Biochemist: The target is L-rhamnose mutarotase from Hyphomicrobiales, and the binder is a nanobody.

Target sequence: MPRHAWVLEVRPGFEDEYKRRHDEIWPELVEEIRRAGQRNYAVFRHGLTLFGTFECDDIEKVYAVMKDSEVFKRWGAFNANIMKAEINPETGYPYLLPKAWELEG

Starting nanobody: QVQLQESGGGLVEAGGSLRLSCLGSGLELSPYGQGWFRQAPGKEREFVASISAYGDITNYADSVKGRFTISRDNAKNTVYLQMSSLKPEDTAVYYCAGSFRGKDLVWGQGTQVTVSS

This is the structural model for those sequences.
Amino acid sequence: MPRHAWVLEVRPGFEDEYKRRHDEIWPELVEEIRRAGQRNYAVFRHGLTLFGTFECDDIEKVYAVMKDSEVFKRWGAFNANIMKAEINPETGYPYLLPKAWELEG
Amino acid sequence: QVQLQESGGGLVEAGGSLRLSCLGSGLELSPYGQGWFRQAPGKEREFVASISAYGDITNYADSVKGRFTISRDNAKNTVYLQMSSLKPEDTAVYYCAGSFRGKDLVWGQGTQVTVSS
């Protein structure tokens, strides 16, 4: 299952609020993540920088599900006051990072 | 092990009301968001309503806004769905679900709601 990554930014002073909101993630967003086929999803933070990683078999399915997801749009709008997210207008999803290296399991 | 148990389903006439309950056991629900989903025969499971850990944020599917109200009583480790102005289209199995510490959703067994015309 291919692994993907993105990088985003939390706004200064909102580091703890970011964690609280994700600890209290909406059940409907979890369901959208599952419906999109995303697995082993984690977010790491260093300073204000957020590093997200997830696995999926079909990245195009992730884009298709999330582009049309009212739940994902509401989640994005809900968090706009605490983080910056650069969204790829072609996919409706954050830009994915090039994979520099991987050791398979 | 966290377990969720729904109750309060049944047969009700169109225009009627029901209150569903979701009791948590094995972990306190209070630090976590909870939601209700439903699945009608031959359809995919769909979102109905969700509530944040302390009840300050609620979300509803458009099809139930104004008719359904989600609430919680953390002292009783219970989440509620008050359903009013029920329609035959609301007929489904209703599931309580919760996200705990970033794990996959935990689902209850479901409770049947049948709305007769």
């Amino acid at each position: 299952m291919p692994r993907h990554a993105w990088v985003l930014e939390v706004r200064p002073g909102f580091e703890d609020e970011y964690k609280r909101r994700h600890d209290e993630i909406w059940p409907e967003l979890v369901e959208e993540i599952r419906r999109a086929g995303q697995r082993n999803y984690a977010v790491f933070r260093h300073g204000l920088t957020l590093f997200g990683t997830f696995e999926c078999d079909d990245i195009e399915k992730v884009y298709a599900v999330m582009k049309d997801s009212e739940v994902f749009k509401r989640w994005g709008a809900f968090n706009a006051n605490i983080m910056k997210a650069e969204i790829n207008p072609e996919t409706g999803y954050p830009y994915l990072l090039p994979k520099a290296w991987e050791l398979e399991g | 092990q966290v377990q969720l148990q729904e109750s309060g389903g049944g047969l009700v006439e169109a225009g009627g009301s029901l209150r569903l309950s979701c009791l948590g056991s094995g972990l306190e629900l209070s630090p976590y968001g909870q939601g209700w989903f439903r699945q009608a025969p031959g359809k995919e499971r769909e979102f109905v309503a969700s509530i944040s850990a302390y009840g300050d944020i609620t979300n509803y599917a458009d099809s139930v806004k104004g008719r359904f109200t989600i609430s919680r009583d953390n002292a009783k480790n219970t989440v509620y769905l008050q359903m009013s102005s029920l329609k035959p289209e609301d007929t489904a199995v209703y599931y309580c679900a919760g996200s705990f510490r970033g794990k996959d959703l935990v689902w209850g067994q479901g409770t049947q709601v049948t709305v007769s015309s």

Where do they meet?

Structural biologist: The site takes in target loop residues E24, I25 and W26 and helical residues including P27, E28, V30, E31, R74 and F78. Numbering is sequential along each chain, without an antibody scheme. The structures and the effects of each replacement are computed, not measured. Each candidate is compared with its parent, the best design so far.

Biochemist: If N59E and L105K are the only differences from the starting nanobody, does binding stay the same?

Structural biologist: No, it is predicted to fall sharply. In the parent, N59 hydrogen-bonds to target E28 and R74, while L105 rests against target P27, V30 and E31. The candidate cannot be placed reliably. An acid near target E28 and a charge in place of leucine are both plausible causes.

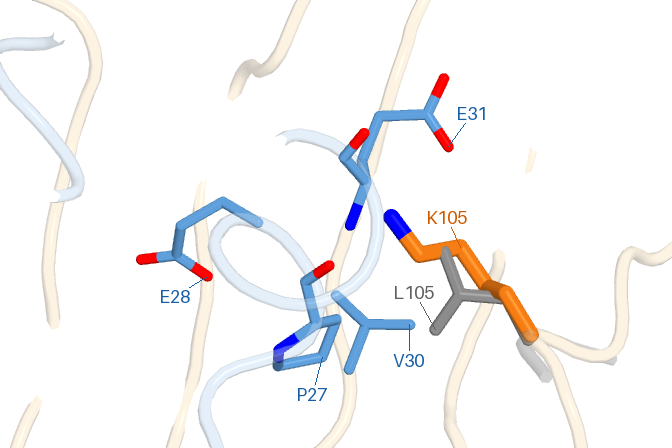
L105K overlaid on the parent's pose, with the old side chain gray, the new one orange, and target P27, E28, V30 and E31 blue. Only one of the repeated predictions is pictured each time, with dashes for its possible hydrogen bonds; the text counts only contacts that most of the models share.

Biochemist: Is S99V with D104S an upgrade or a downgrade?

Structural biologist: A predicted upgrade, and it becomes the parent. S99 only grazes target I25 and V30, whereas valine packs against both and P27. S104 gives up the aspartate's salt bridge to target R34. Elsewhere, N59 gains contact with target W26, and the Y60 backbone bonds to target R74. Better nonpolar packing may outweigh the lost bridge.

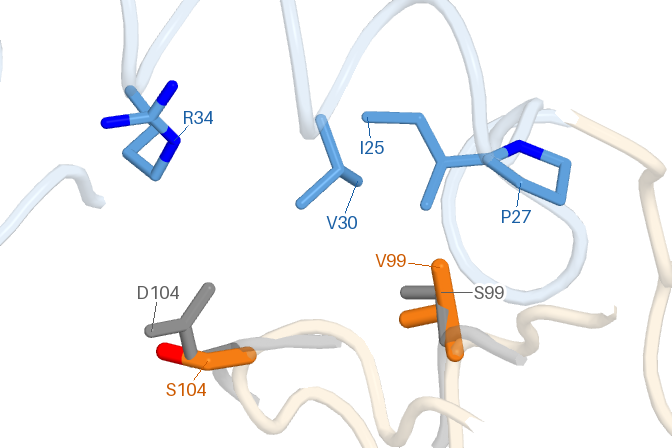
S99V and D104S with target I25, P27, V30 and R34.

Biochemist: Do S50I and Y54N leave binding intact?

Structural biologist: No, they severely impair predicted binding, so the parent stays. S50 hydrogen-bonds to target E28, and Y54 just brushes target E24. No dependable pose emerges, but isoleucine lacks the hydroxyl that bond needs, which could explain the loss.

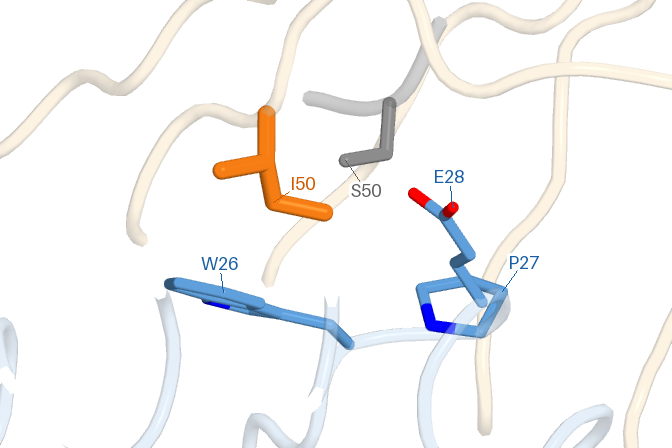
S50I with target W26, P27 and E28.

Biochemist: How does the candidate with Y32N and Y54N bind compared with the parent?

Structural biologist: Much more tightly, by prediction, and both replacements carry forward. Position 32 has no lasting target contact before or after, and position 54 loses its faint touch on target E24, so the contacts do not explain the gain. It does cast suspicion on S50I in the previous pair.

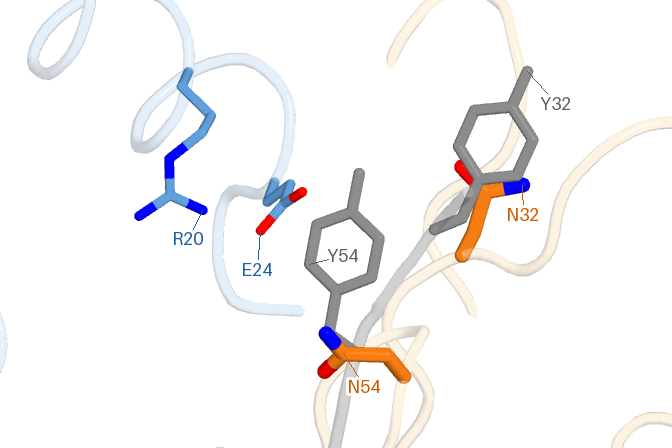
Y32N and Y54N with target R20 and E24.

Biochemist: Do G33A and S50D make it bind more tightly or more loosely?

Structural biologist: Far more loosely in the model, so neither is kept. A33 sits against target P27 more fully than glycine does. D50 also reaches that proline and bonds to the backbone of target E28, but brings its negative charge close to the glutamate's. Repulsion is a likely cause, and nanobody F37 also loses its packing on target E28.

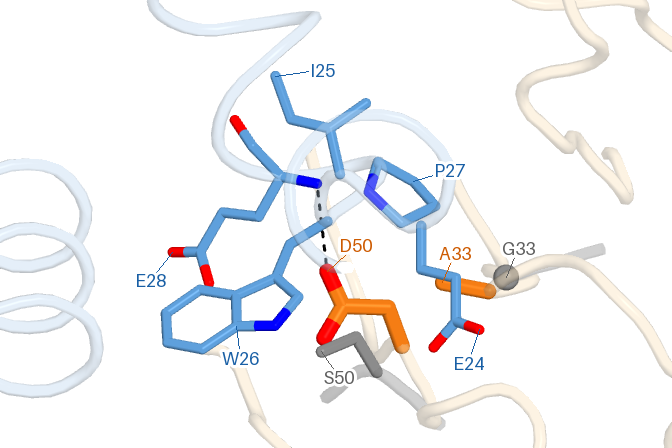
G33A and S50D with target E24 through E28.

Biochemist: Is V99W with L105T harmful or helpful?

Structural biologist: Very harmful, the prediction suggests, and the parent stands. V99 and L105 both cover target P27 and V30. The candidate has no trustworthy pose, so I can only infer that tryptophan is too bulky, threonine too short and polar, or both.

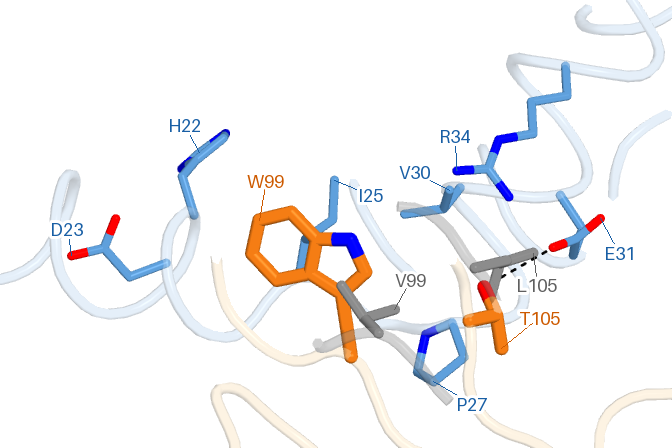
V99W and L105T with target I25, P27, V30 and E31.

Biochemist: With only G33R and Q34L changed, would binding remain the same?

Structural biologist: No, it is expected to decrease, so both are dropped. R33 lies against target W26 and P27, while nanobody position 34 skims that proline either way. V99 gains target I25 but loses P27, so the arginine may disturb existing packing even as it adds its own.

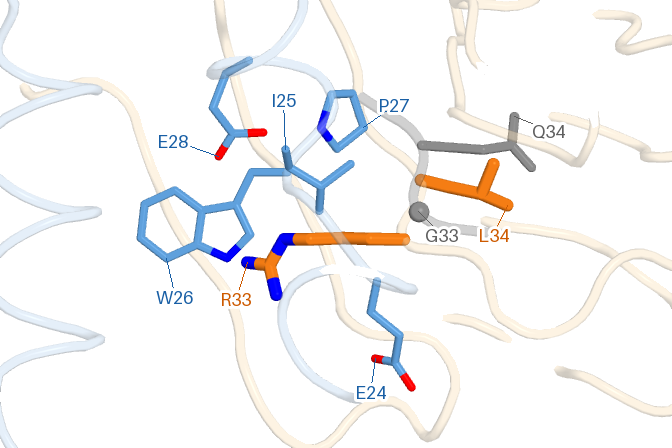
G33R and Q34L with target E24 through E28.

Biochemist: Is G35N with N59S a step up or down?

Structural biologist: A long step down in predicted binding, leaving the parent in place. There, G35 lightly touches target P27 and N59 leans on target W26. The candidate's placement is uncertain. Asparagine may not fit where glycine does, and serine may fall short of the tryptophan.

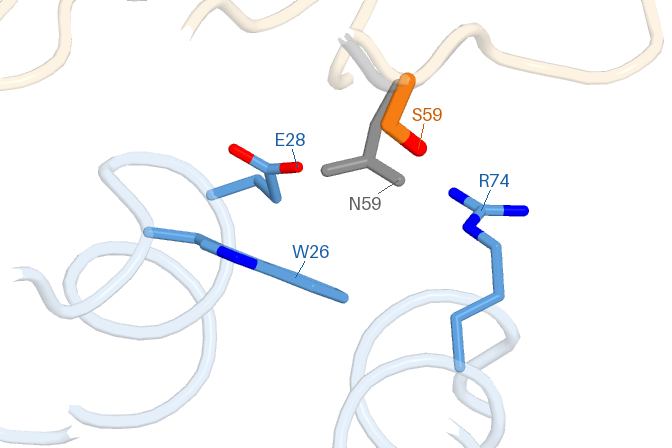
N59S overlaid on the parent's pose, with target W26, E28 and R74.

Biochemist: Does binding survive S50I and V99T?

Structural biologist: It is predicted to suffer badly, and neither carries forward. There is no reliable pose to inspect. Isoleucine again removes the hydroxyl that bonds to target E28, while threonine introduces one where valine meets target P27 and V30. Polarity seems misplaced in both, though their effects cannot be separated.

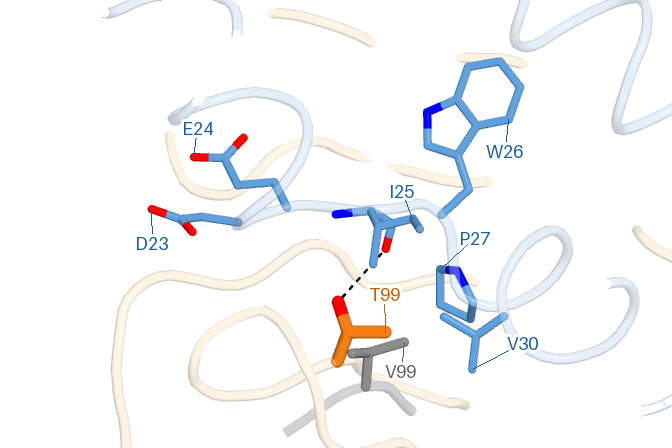
V99T with target I25, W26, P27 and V30.

Biochemist: Describe how the candidate with N59L and L105V compares with the parent.

Structural biologist: Its modelled binding is much weaker, so the parent remains. N59 normally contacts target W26, and L105 spans target P27, V30 and E31, but this candidate finds no convincing arrangement. Hydrophobicity alone may not suffice: position 105 may need leucine's reach, or position 59 its amide.

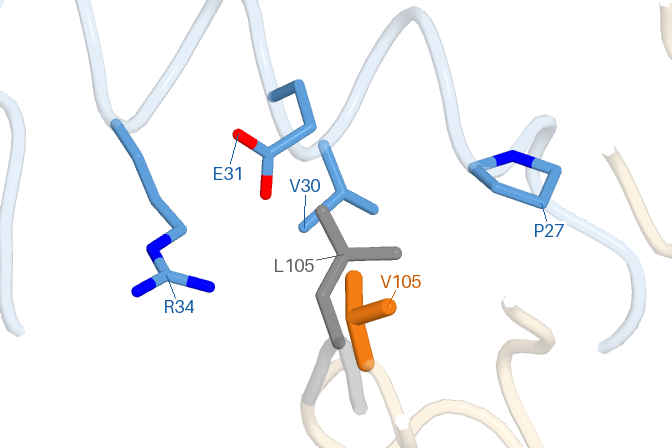
L105V with target P27, V30, E31 and R34.

Biochemist: Is binding tighter or looser with G33S and A53H?

Structural biologist: Tighter, as computed, and this becomes the parent. Where glycine hardly meets target P27, S33 packs against it and hydrogen-bonds to the backbone of target E24. A53 has no persistent contact in the outgoing parent, whereas H53 bonds to target E24 through its own backbone. V99 also picks up target I25, although W107 loses target E31. Either replacement could help by securing the target loop.

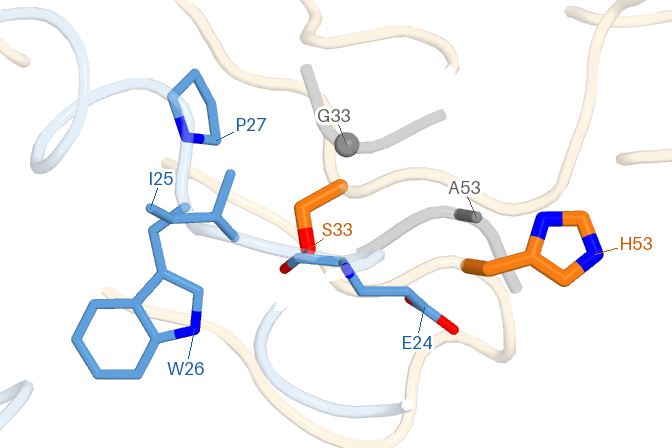
G33S and A53H with target E24, I25, W26 and P27.

Biochemist: Do Q34R and S52T help or harm?

Structural biologist: Neither, according to the prediction, so the parent is retained. Nanobody position 34 still only grazes target P27. T52 makes fuller contact with target E24 than serine does, and S33 adds a bond to the backbone of target I25, without evident benefit.

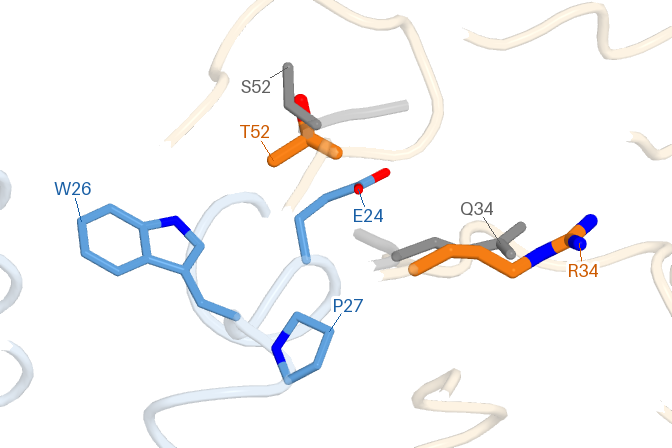
Q34R and S52T with target E24, W26 and P27.

Biochemist: If S50N and N59R are the only differences, is binding unchanged?

Structural biologist: No, predicted binding drops steeply, and the pair is discarded. N50 contacts target P27 but loses serine's hydrogen bond to target E28. R59 keeps the packing on target W26 and trades a hydrogen bond to E28 for a salt bridge, yet sits near the positive target R74. The lost serine bond or that repulsion may outweigh the bridge.

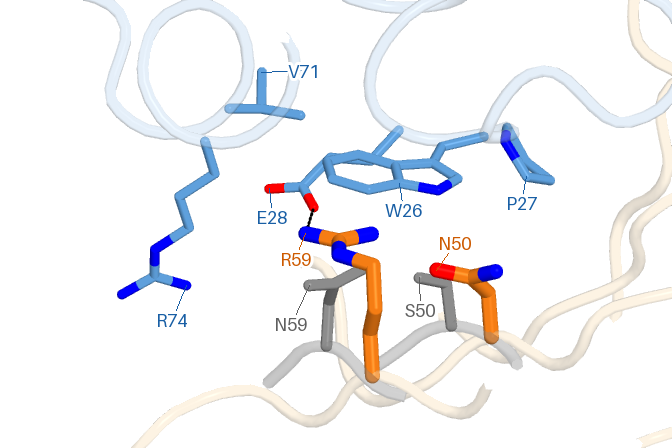
S50N and N59R with target W26, P27, E28 and R74.

Biochemist: Is G35L with L105W an upgrade or a downgrade?

Structural biologist: A large predicted downgrade, so the parent holds. G35 lies just within reach of target P27, and L105 already fits against P27, V30 and E31. Both replacements add considerable bulk around that proline, suggesting crowding, though there is no credible pose to confirm it.

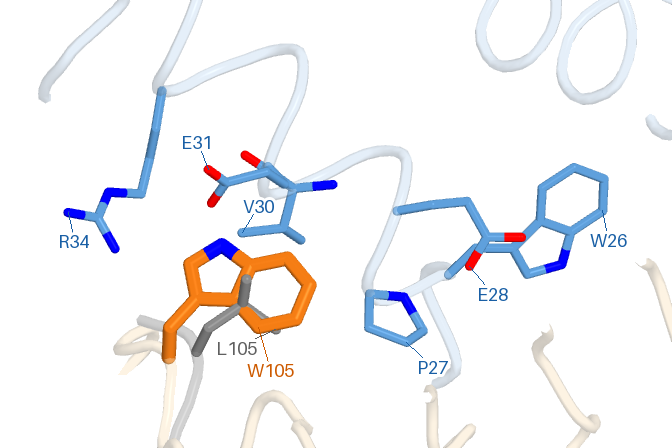
L105W overlaid on the parent's pose, with target P27, V30, E31 and R34.

Biochemist: Do N54Y and G55S leave binding intact?

Structural biologist: Yes, essentially untouched in the prediction, and the parent stays. Neither old residue holds the target steadily, while both new ones hydrogen-bond to target E24, and N32 engages target D23. However, S33 exchanges its bond to the target E24 backbone for one to I25, and V99 loses target I25. Gains and losses may cancel.

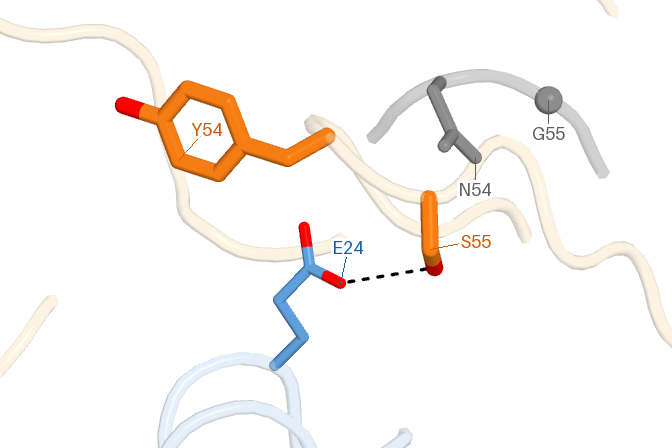
N54Y and G55S with target E24.

Biochemist: How does binding compare with S52T and I57T?

Structural biologist: It is modelled as about equal to the parent's, and neither is adopted. T52 again settles against target E24, and position 57 switches from target F78 to W26. Both positions appear to tolerate threonine.

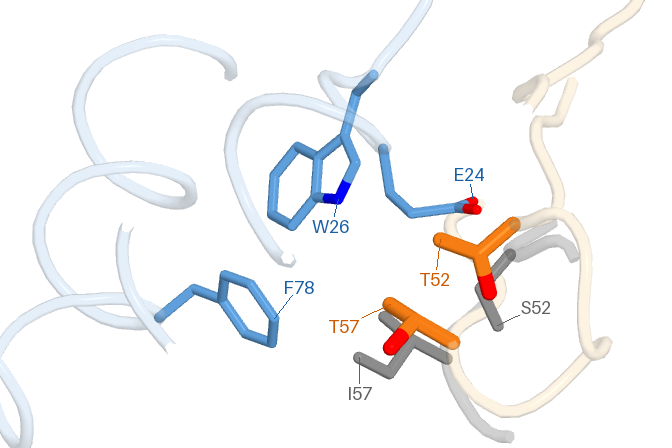
S52T and I57T with target E24, W26 and F78.

Biochemist: Do S33A and S52R tighten or loosen binding?

Structural biologist: They are predicted to loosen it greatly, so the parent is kept. A33 retains contact with target P27 but cannot make serine's bond to the target E24 backbone. R52 packs against that glutamate, which S52 only brushes, without forming a salt bridge. The missing hydroxyl or the arginine's bulk could be responsible.

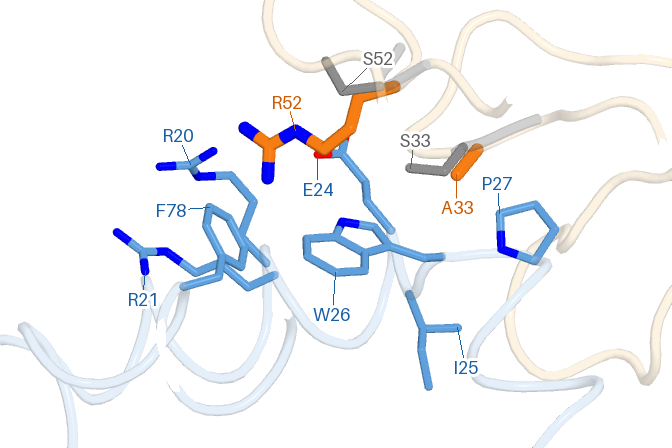
S33A and S52R with target E24, I25, W26 and P27.

Biochemist: Is G55S with D56G harmful or helpful?

Structural biologist: Apparently neither, as predicted binding is similar, and the parent is unchanged. S55 gains hydrogen bonds to target E24, while position 56 has no stable contact either way. N32 reaches target D23 and E24, but S33 loses its bond to the target E24 backbone and V99 loses target I25. This looks like another even exchange.

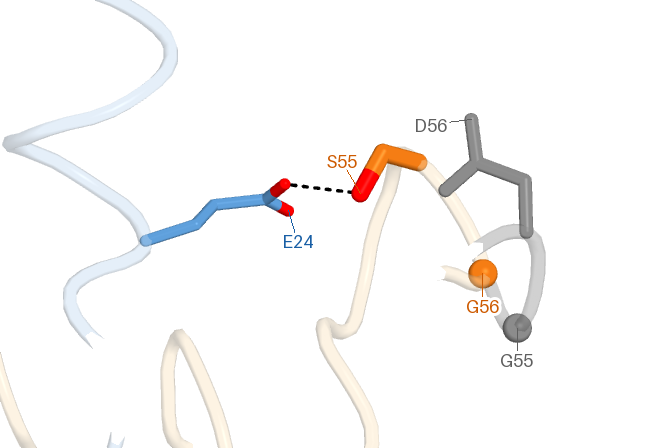
G55S and D56G with target E24, the parent overlaid on the candidate's pose.

Biochemist: Which design is best overall?

Structural biologist: The one carrying Y32N, G33S, A53H, Y54N, S99V and D104S. Its predicted binding is far better than the starting nanobody's, and its interface is modelled with confidence.

Final nanobody: QVQLQESGGGLVEAGGSLRLSCLGSGLELSPNSQGWFRQAPGKEREFVASISHNGDITNYADSVKGRFTISRDNAKNTVYLQMSSLKPEDTAVYYCAGVFRGKSLVWGQGTQVTVSS

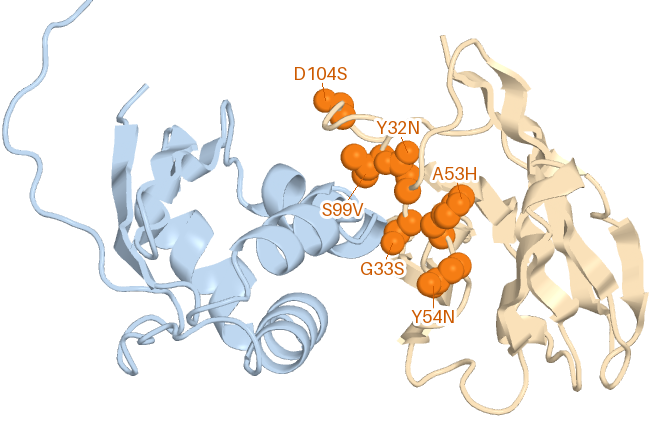
The whole final complex, with the target pale blue, the nanobody pale orange, and side chains that differ from the start as orange spheres.

Biochemist: What does this target want from a binder?

Structural biologist: The predictions favor medium-sized nonpolar side chains, V99 and L105, over target P27 and V30, with framework F37 and F47 packing around target E28. They favor small, neutral hydrogen-bonding residues alongside: S50 and N59 for target E28, and S33 for the target E24 backbone. At the edges, the H53 backbone bonds to target E24, I57 meets target F78, and the Y60 backbone and D62 carboxylate hold target R74. Asparagines at nanobody positions 32 and 54 are favored as a pair, for reasons the contacts do not reveal.

Because the replacements come in pairs, individual preferences remain inferences. Still, the predictions argue against replacing nanobody S50, N59 or L105, enlarging G35, putting bulky residues at positions 33 or 99, or bringing like charges near target E28 or R74. Extra contacts with target E24 from nanobody positions 52, 54 and 55 bring no clear predicted gain.